The target is an ABC transporter domain-containing protein from Clostridia.

Target sequence: MKHKSLLAFYKFSVTEKAKLRNEKFGFVVQDFALISHYSALKNVMLPLEYTKLSKKEKIERAMKLMERLGIVHRAKAVPAKLSGGQKQRVAIARALVNHADILLCDEPTGALDSKTTEDIMALLMELNREGKTLVIVTHDEKVAKYCKKQYVMNDGKFVQV

Starting minibinder sequence: ERRVAIVEYGDEGELERLIEVYEQLKEFLKILEEEGDISESAKRKLQRWLEILEIIIEAEKRQ

Here is the predicted structure of the unmutated complex.
Amino acid sequence: MKHKSLLAFYKFSVTEKAKLRNEKFGFVVQDFALISHYSALKNVMLPLEYTKLSKKEKIERAMKLMERLGIVHRAKAVPAKLSGGQKQRVAIARALVNHADILLCDEPTGALDSKTTEDIMALLMELNREGKTLVIVTHDEKVAKYCKKQYVMNDGKFVQV
Amino acid sequence: ERRVAIVEYGDEGELERLIEVYEQLKEFLKILEEEGDISESAKRKLQRWLEILEIIIEAEKRQ
């Protein structure tokens, strides 16, 4: 049951219709949501499982994206062998591998130290400069300052920064 | 706890793109509920994203 729920969360494609719509967004979450017994490469390939791509094409796309994100050298490692920053790069690659236009990020650096947070935020902002839209939810004001538009989610007295 | 939603648009048509994602997420949640594959925790997380997107979309319409 948990395996199916996790798969559905990152595929959004139980039907062809859902699969097509999943191409518009991807998730980046605080706990990375990586499958512990899959390699980094296999984790990145998850959103491609129900596409019509051949296995070779899936591997090539995932490897190319991992290279662009600076994580291809860890393609064969399982999550237990990855640093937090490496795990999040794998999760970001997974979110992007099926051409997502928008990243929905829930505390994307919440499990990371301050130096690694800077590295991941720099990566996310570079993706934004390449045309990706970011929606980031965070309680960390240092993270919030990376973006021009902020909305306070706690209803009421807090003002937009 | 105070939480902040941050939107950093990429290319043109940003509000319409957010609305498309909102509608896609709504339909995705409906599909998962009909199939019975979604945990209560995951359902609540997706519903929270819908609420967040609604707030952002409404705010963007006022600009």
């Amino acid at each position: 049951m948990k395996h199916k729920s996790l798969l559905a969360f990152y595929k959004f494609s139980v039907t062809e219709k859902a699969k097509l719509r999943n191409e518009k967004f991807g998730f980046v979450v605080q706990d990375f949501a990586l499958i512990s017994h899959y390699s980094a490469l296999k984790n990145v390939m998850l959103p491609l499982e129900y596409t019509k791509l051949s296995k070779k094409e899936k591997i090539e796309r995932a490897m190319k994206l991992m290279e662009r994100l600076g994580i291809v050298h860890r393609a064969k490692a399982v999550p237990a062998k990855l640093s937090g920053g490496q795990k999040q790069r794998v999760a970001i690659a997974r979110a992007l591998v099926n051409h997502a236009d928008i990243l929905l990020c829930d505390e994307p650096t919440g499990a990371l130290d301050s130096k690694t947070t800077e590295d991941i935020m720099a990566l996310l902002m570079e993706l934004n400069r390449e045309g990706k839209t970011l929606v980031i939810v965070t309680h960390d004001e240092k993270v919030a300052k990376y973006c021009k538009k902020q909305y306070v989610m706690n209803d009421g007295k807090f003002v937009q920064v | 706890e105070r939480r902040v939603a941050i939107v950093e648009y990429g290319d043109e048509g940003e509000l319409e793109r957010l609305i498309e994602v909102y509608e896609q997420l709504k339909e995705f949640l409906k599909i998962l509920e009909e199939e019975g594959d979604i945990s209560e925790s995951a359902k609540r997380k997706l519903q929270r994203w819908l609420e967040i997107l609604e707030i952002i979309i409404e705010a963007e319409k006022r600009q």

Every structure, gain, loss and tie described here was computed rather than measured.

The first candidate, carrying Ile6Val, Leu18Val and Trp49Tyr, scored below the starting design. On the binder's strand, Ile6 had rested against the target's Ala144 and Cys147, while Trp49, on its second helix, had covered a target patch including Phe27, Leu104 and Val137. All three side chains shrank, perhaps loosening the fit, but no reliable complex emerged to show this.

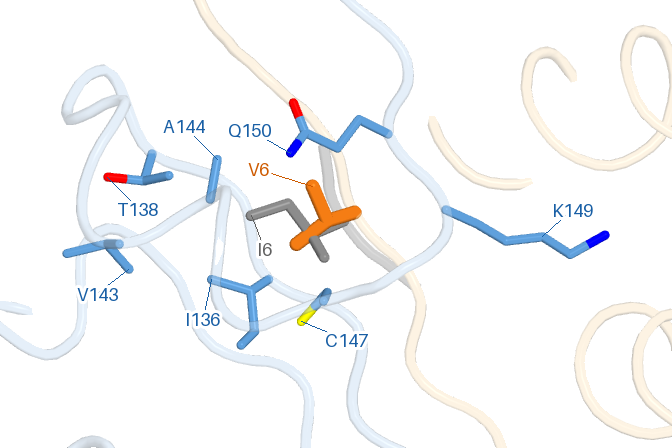
Ile6Val near target Ile136, Ala144 and Cys147, with the old side chain gray, the new one orange and target residues blue. Throughout, dashed lines are the polar contacts of just the one model drawn; some don't hold up in repeat predictions, and the text doesn't count them.

Val4Asp, Trp49His and Ile52Asn together scored far below the start, which remained the working design. Val4 had touched target Gln150, and Ile52 had joined Trp49 against target Val137. The candidate could not be placed with confidence; polar groups probably made a poor cover for this largely nonpolar surface.

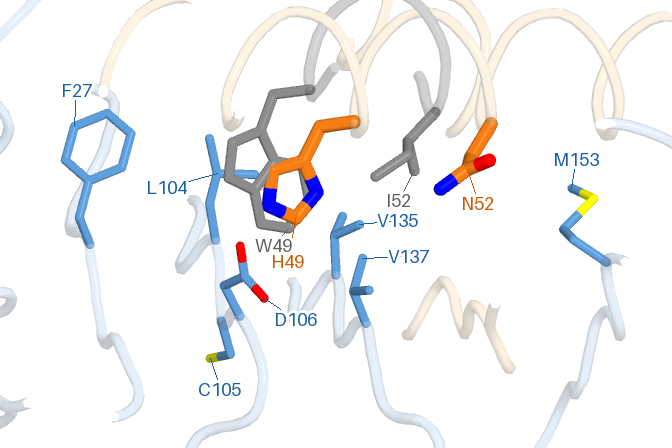
Trp49His and Ile52Asn beside target Phe27, Val137 and Met153.

Ala5Thr with Tyr9Phe scored level with the working design and was not kept. Position 5 switched its backbone hydrogen bond from target Tyr151 to Ile136, suggesting that the strand could slide. In the following loop, Phe9 leaned on target Thr133, whereas Tyr9 had bonded through its backbone to target Asn128.

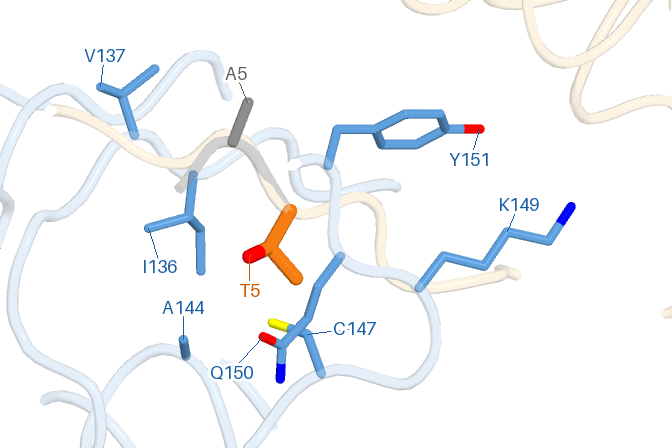
Ala5Thr with target Ile136, Cys147 and Tyr151.

Glu8Ile and Leu25Asp were predicted to impair binding. Glu8 had hydrogen-bonded to the backbone of target Lys148, which an isoleucine side chain cannot do, and Leu25, on the first helix, had lain against target Phe25, an unlikely partner for a charge. With the new placement uncertain, either mutation could have been responsible.

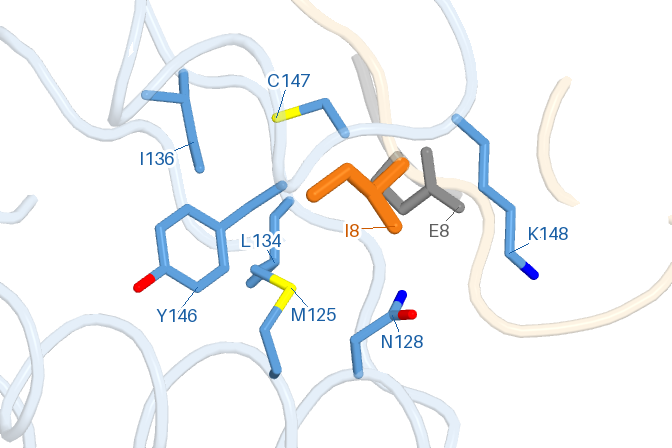
Glu8Ile among target Met125, Asn128 and Lys148.

The pair Ala5Glu and Glu60Arg also scored below the working design. Ala5 had fitted against target Met153, and Glu60, on the second helix, had formed a salt bridge with target Lys149. Crowding at the strand and repulsion from that lysine were plausible costs, though there was no dependable structure to inspect.

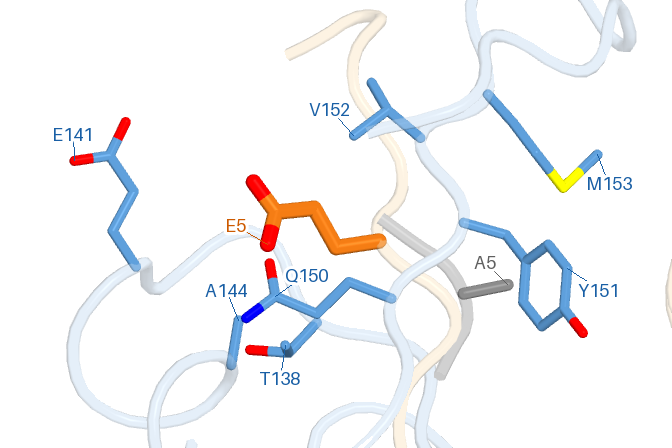
Ala5Glu near target Glu141, Tyr151 and Met153.

Ile6Phe with Trp49Phe was predicted to improve binding, and this candidate became the working design. Phe6 kept the backbone bond to target Ile136 and extended its packing beyond Ala144 and Cys147 to Ile136, Val143 and Gln150. Phe49 still covered target Phe27 and Leu104, though no longer Val135 or Val137, and the binder's Val21 and Leu25 now reached Leu104 too. Fuller nonpolar packing may have helped, but neither mutation was tested alone.

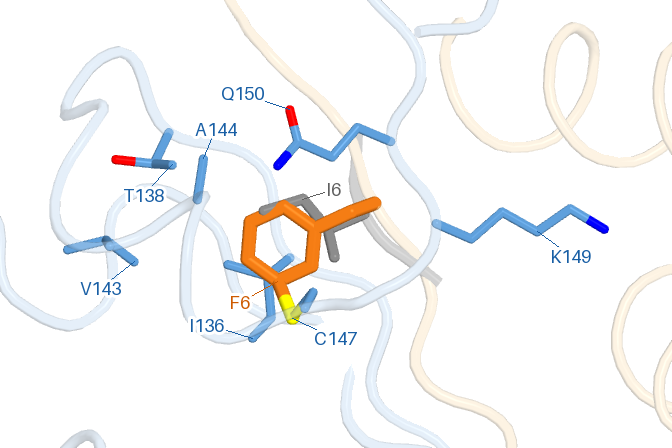
Ile6Phe among target Ile136, Val143, Ala144 and Cys147.

Arg3Ala and Ser39Val scored far below this working design. Position 3 kept its backbone bond to target Met153 but lost a salt bridge to Glu107. In the loop between the helices, Val39 touched target Lys4 and Ser5 without the hydrogen bonds that serine had made to Lys4. These polar links apparently outweighed those gained elsewhere.

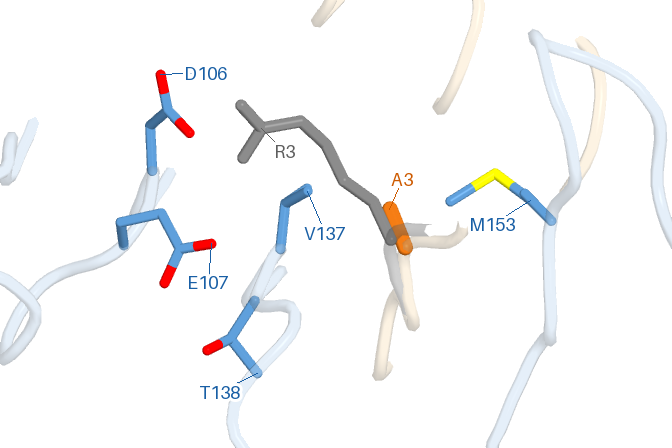
Arg3Ala beside target Asp106, Glu107 and Met153.

A large impairment of binding was predicted for Glu8Arg with Leu18Lys. Glu8 had sat against target Lys148, and Leu18, on the first helix, had only grazed target Ile102 and Val135. No trustworthy complex resulted, but one new positive charge beside a lysine and another near nonpolar residues could both have been costly.

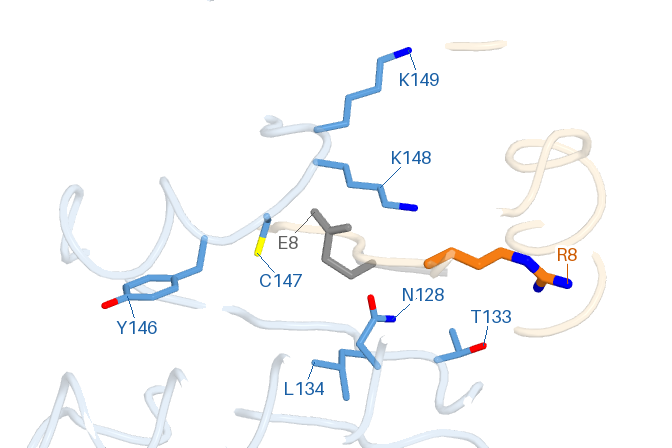
Glu8Arg near target Asn128, Lys148 and Lys149.

Glu27Arg and Leu53Lys likewise scored far below the working design. Glu27, on the first helix, had touched target Leu20, and Leu53, on the second, had met target Val135. Burying a lysine there might have disturbed the interface or the binder's own fold, although the modelled arrangement was too uncertain to tell.

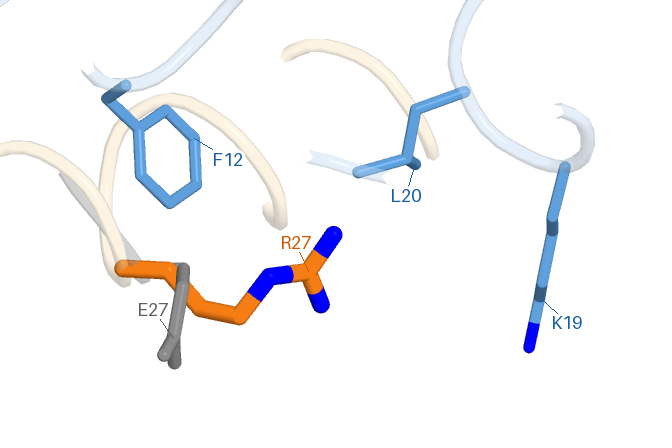
Glu27Arg with target Phe12, Lys19 and Leu20.

Lys45Leu and Ile52Val, both on the second helix, scored above the working design and were carried forward. Leu45 gave up a salt bridge to target Asp31, kept contact with Leu6 and Val29, and added His3 and Asp106. The smaller Val52 held target Val137 but released Met153. Leucine may have suited those partly nonpolar surroundings, and new hydrogen bonds from the binder's Ser39 and Ser41 to target Lys2 may also have contributed.

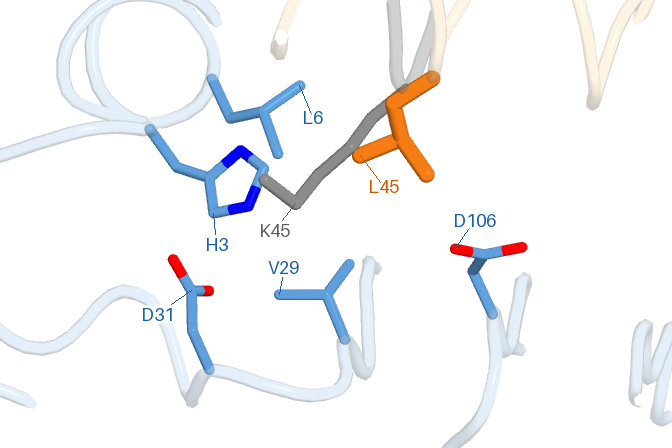
Lys45Leu among target Leu6, Val29, Asp31 and Asp106.

Phe28Val with Asp37Thr was predicted to impair binding. From the first helix, Phe28 had spread over target Leu6, Ala8, Phe9 and Phe12, whereas valine reached only Phe9 and Arg21. Loop position 37 lost its backbone bond to target Ser5, and the binder's Leu25 left target Phe27 and Leu104, suggesting that this flank had loosened.

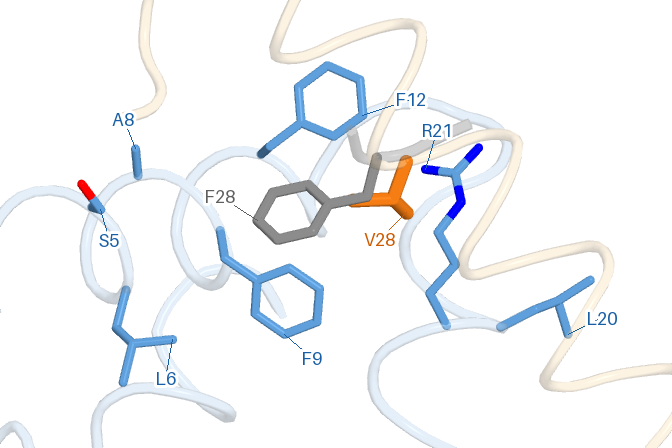
Phe28Val near target Leu6, Phe9, Phe12 and Arg21.

Leu32Gln and Ile55Tyr left predicted binding about unchanged and were not adopted. Position 32 only brushed the target with either residue, which probably explained its tolerance. On the second helix, Tyr55 kept isoleucine's contact with target Phe158 but not with Tyr151.

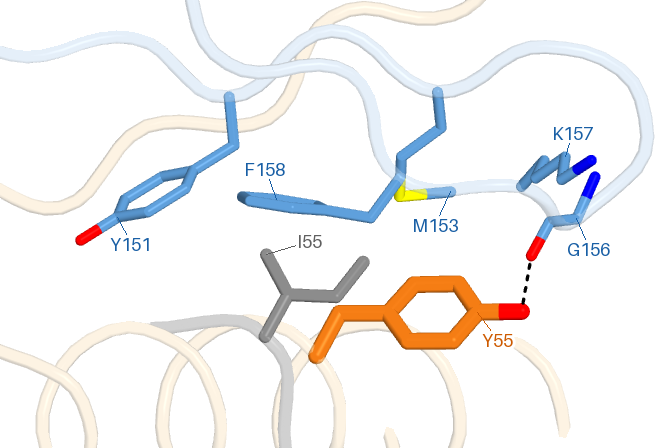
Ile55Tyr beside target Tyr151 and Phe158.

The candidate with Val7Gln, Phe28Gln and Arg48Met scored far above the working design and replaced it. Val7 had hardly engaged the target, but Gln7 settled against target Met125, Leu134 and Cys147 and hydrogen-bonded to Asn128 and the backbone of Lys148. This was the site that the binder's Glu8 had occupied: the strand had slipped by one residue, so that Arg3 now paired with target Thr138 and Ala5 with target Ile136.

Meanwhile, Gln28 exchanged phenylalanine's nonpolar contacts for target Arg21, and Met48 lay against target Asp106 and Val137 without arginine's salt bridge. Glutamine's amide, which both donates and accepts hydrogen bonds, may have anchored the shifted strand at position 7, but the three mutations could not be credited separately.

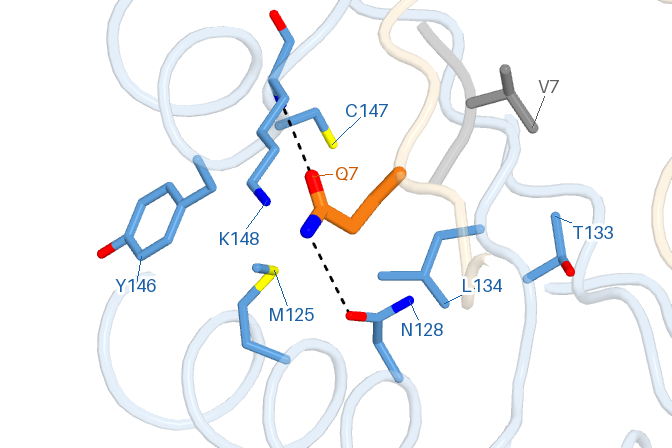
Val7Gln among target Met125, Asn128, Leu134 and Lys148.

Gln7Glu, Glu14Asp and Leu32Ile were predicted to impair binding severely. Glu7 stayed in the same site but lost the side-chain hydrogen bond to target Asn128, and the binder's Arg17 lost its salt bridge to target Asp101. Asp14 still bonded to target Thr133, and Ile32 gained contact with target Phe12. These modest changes did not fully explain the drop, although partly burying a charge at position 7 could have added to it.

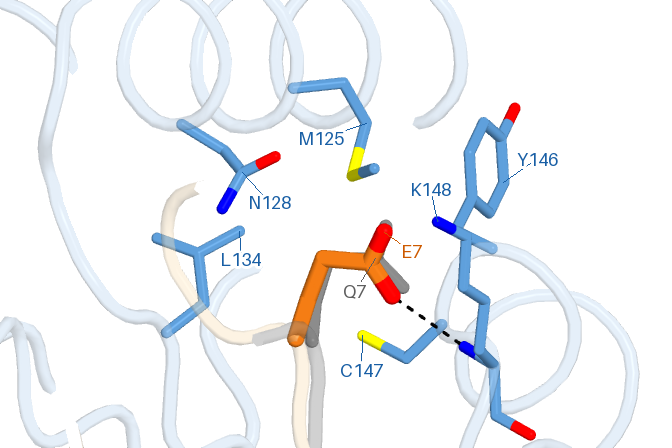
Gln7Glu with target Met125, Asn128 and Lys148.

Arg2Lys, Ala5Gln and Leu18Phe scored far below the working design. Lys2 preserved the salt bridge to target Asp106, Gln5 added contact with target Gln150, and Phe18 added target Thr133. However, the binder's Arg3 lost its hold on target Glu141 and Ala144, perhaps crowded out by the longer side chain at position 5.

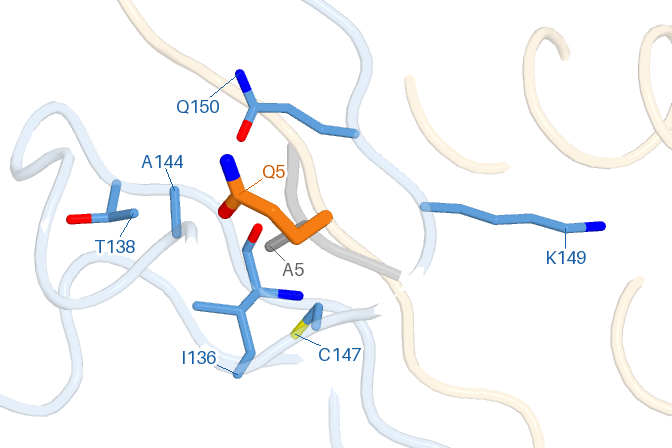
Ala5Gln near target Ala144, Cys147 and Gln150.

With Arg3Met, Gln24Arg and Leu32Met, predicted binding was again greatly impaired. Met3 retained the backbone pairing and much of arginine's packing, but lost the salt bridge to target Glu141 and the hydrogen bond to Gln150. Arg24 added contact with target Glu23, and Met32 with target Phe9 and Phe12. As in the preceding candidate, extra packing seemed unable to replace that salt bridge.

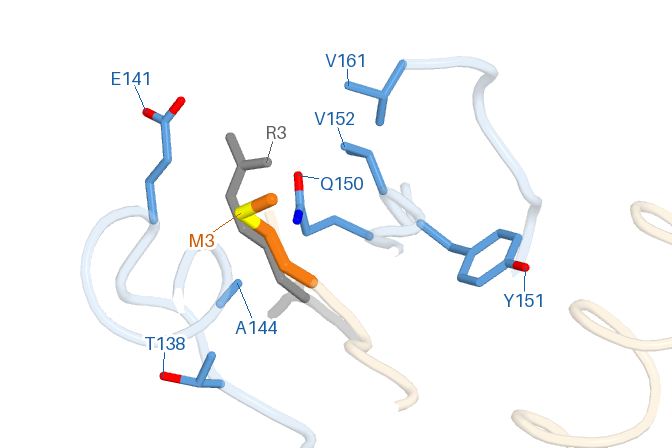
Arg3Met beside target Thr138, Glu141 and Gln150.

The best design overall carried Ile6Phe, Val7Gln, Phe28Gln, Lys45Leu, Arg48Met, Trp49Phe and Ile52Val. It scored far above the start, with a confidently predicted interface.

Final sequence: ERRVAFQEYGDEGELERLIEVYEQLKEQLKILEEEGDISESAKRLLQMFLEVLEIIIEAEKRQ

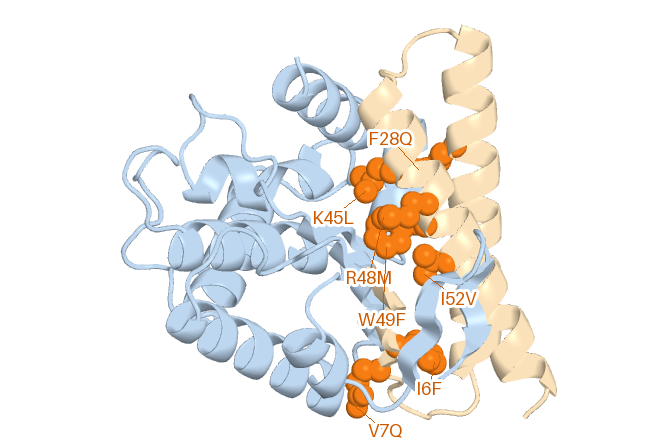
The whole final complex, with the target pale blue, the binder pale orange and side chains that differ from the start as orange spheres.

Against this target, the predictions favored a binder strand whose backbone paired with target Leu134, Ile136 and Thr138 on one side and Lys149 and Tyr151 on the other. Along that strand, they favored arginine at position 3 facing target Glu141, a small residue at 5, phenylalanine at 6 against target Val135, and neutral glutamine at 7 bonding to target Asn128. On the helices, they favored nonpolar side chains: Val21 and Leu25 on target Phe25, Phe49 on target Phe27 and Leu104, Leu45 and Met48 nearby, and Ile55 and Ile56 on target Tyr151. Salt bridges from the binder's Arg2, Arg17 and Glu60 to target Asp106, Asp101 and Lys149, respectively, complemented this packing.

Because the mutations came in groups, each preference remained an inference. The predictions argued against charges at binder positions 7, 18, 25 and 53, polar replacements at 49 and 52, long side chains at 5, and anything that cost Arg3 its acidic partner.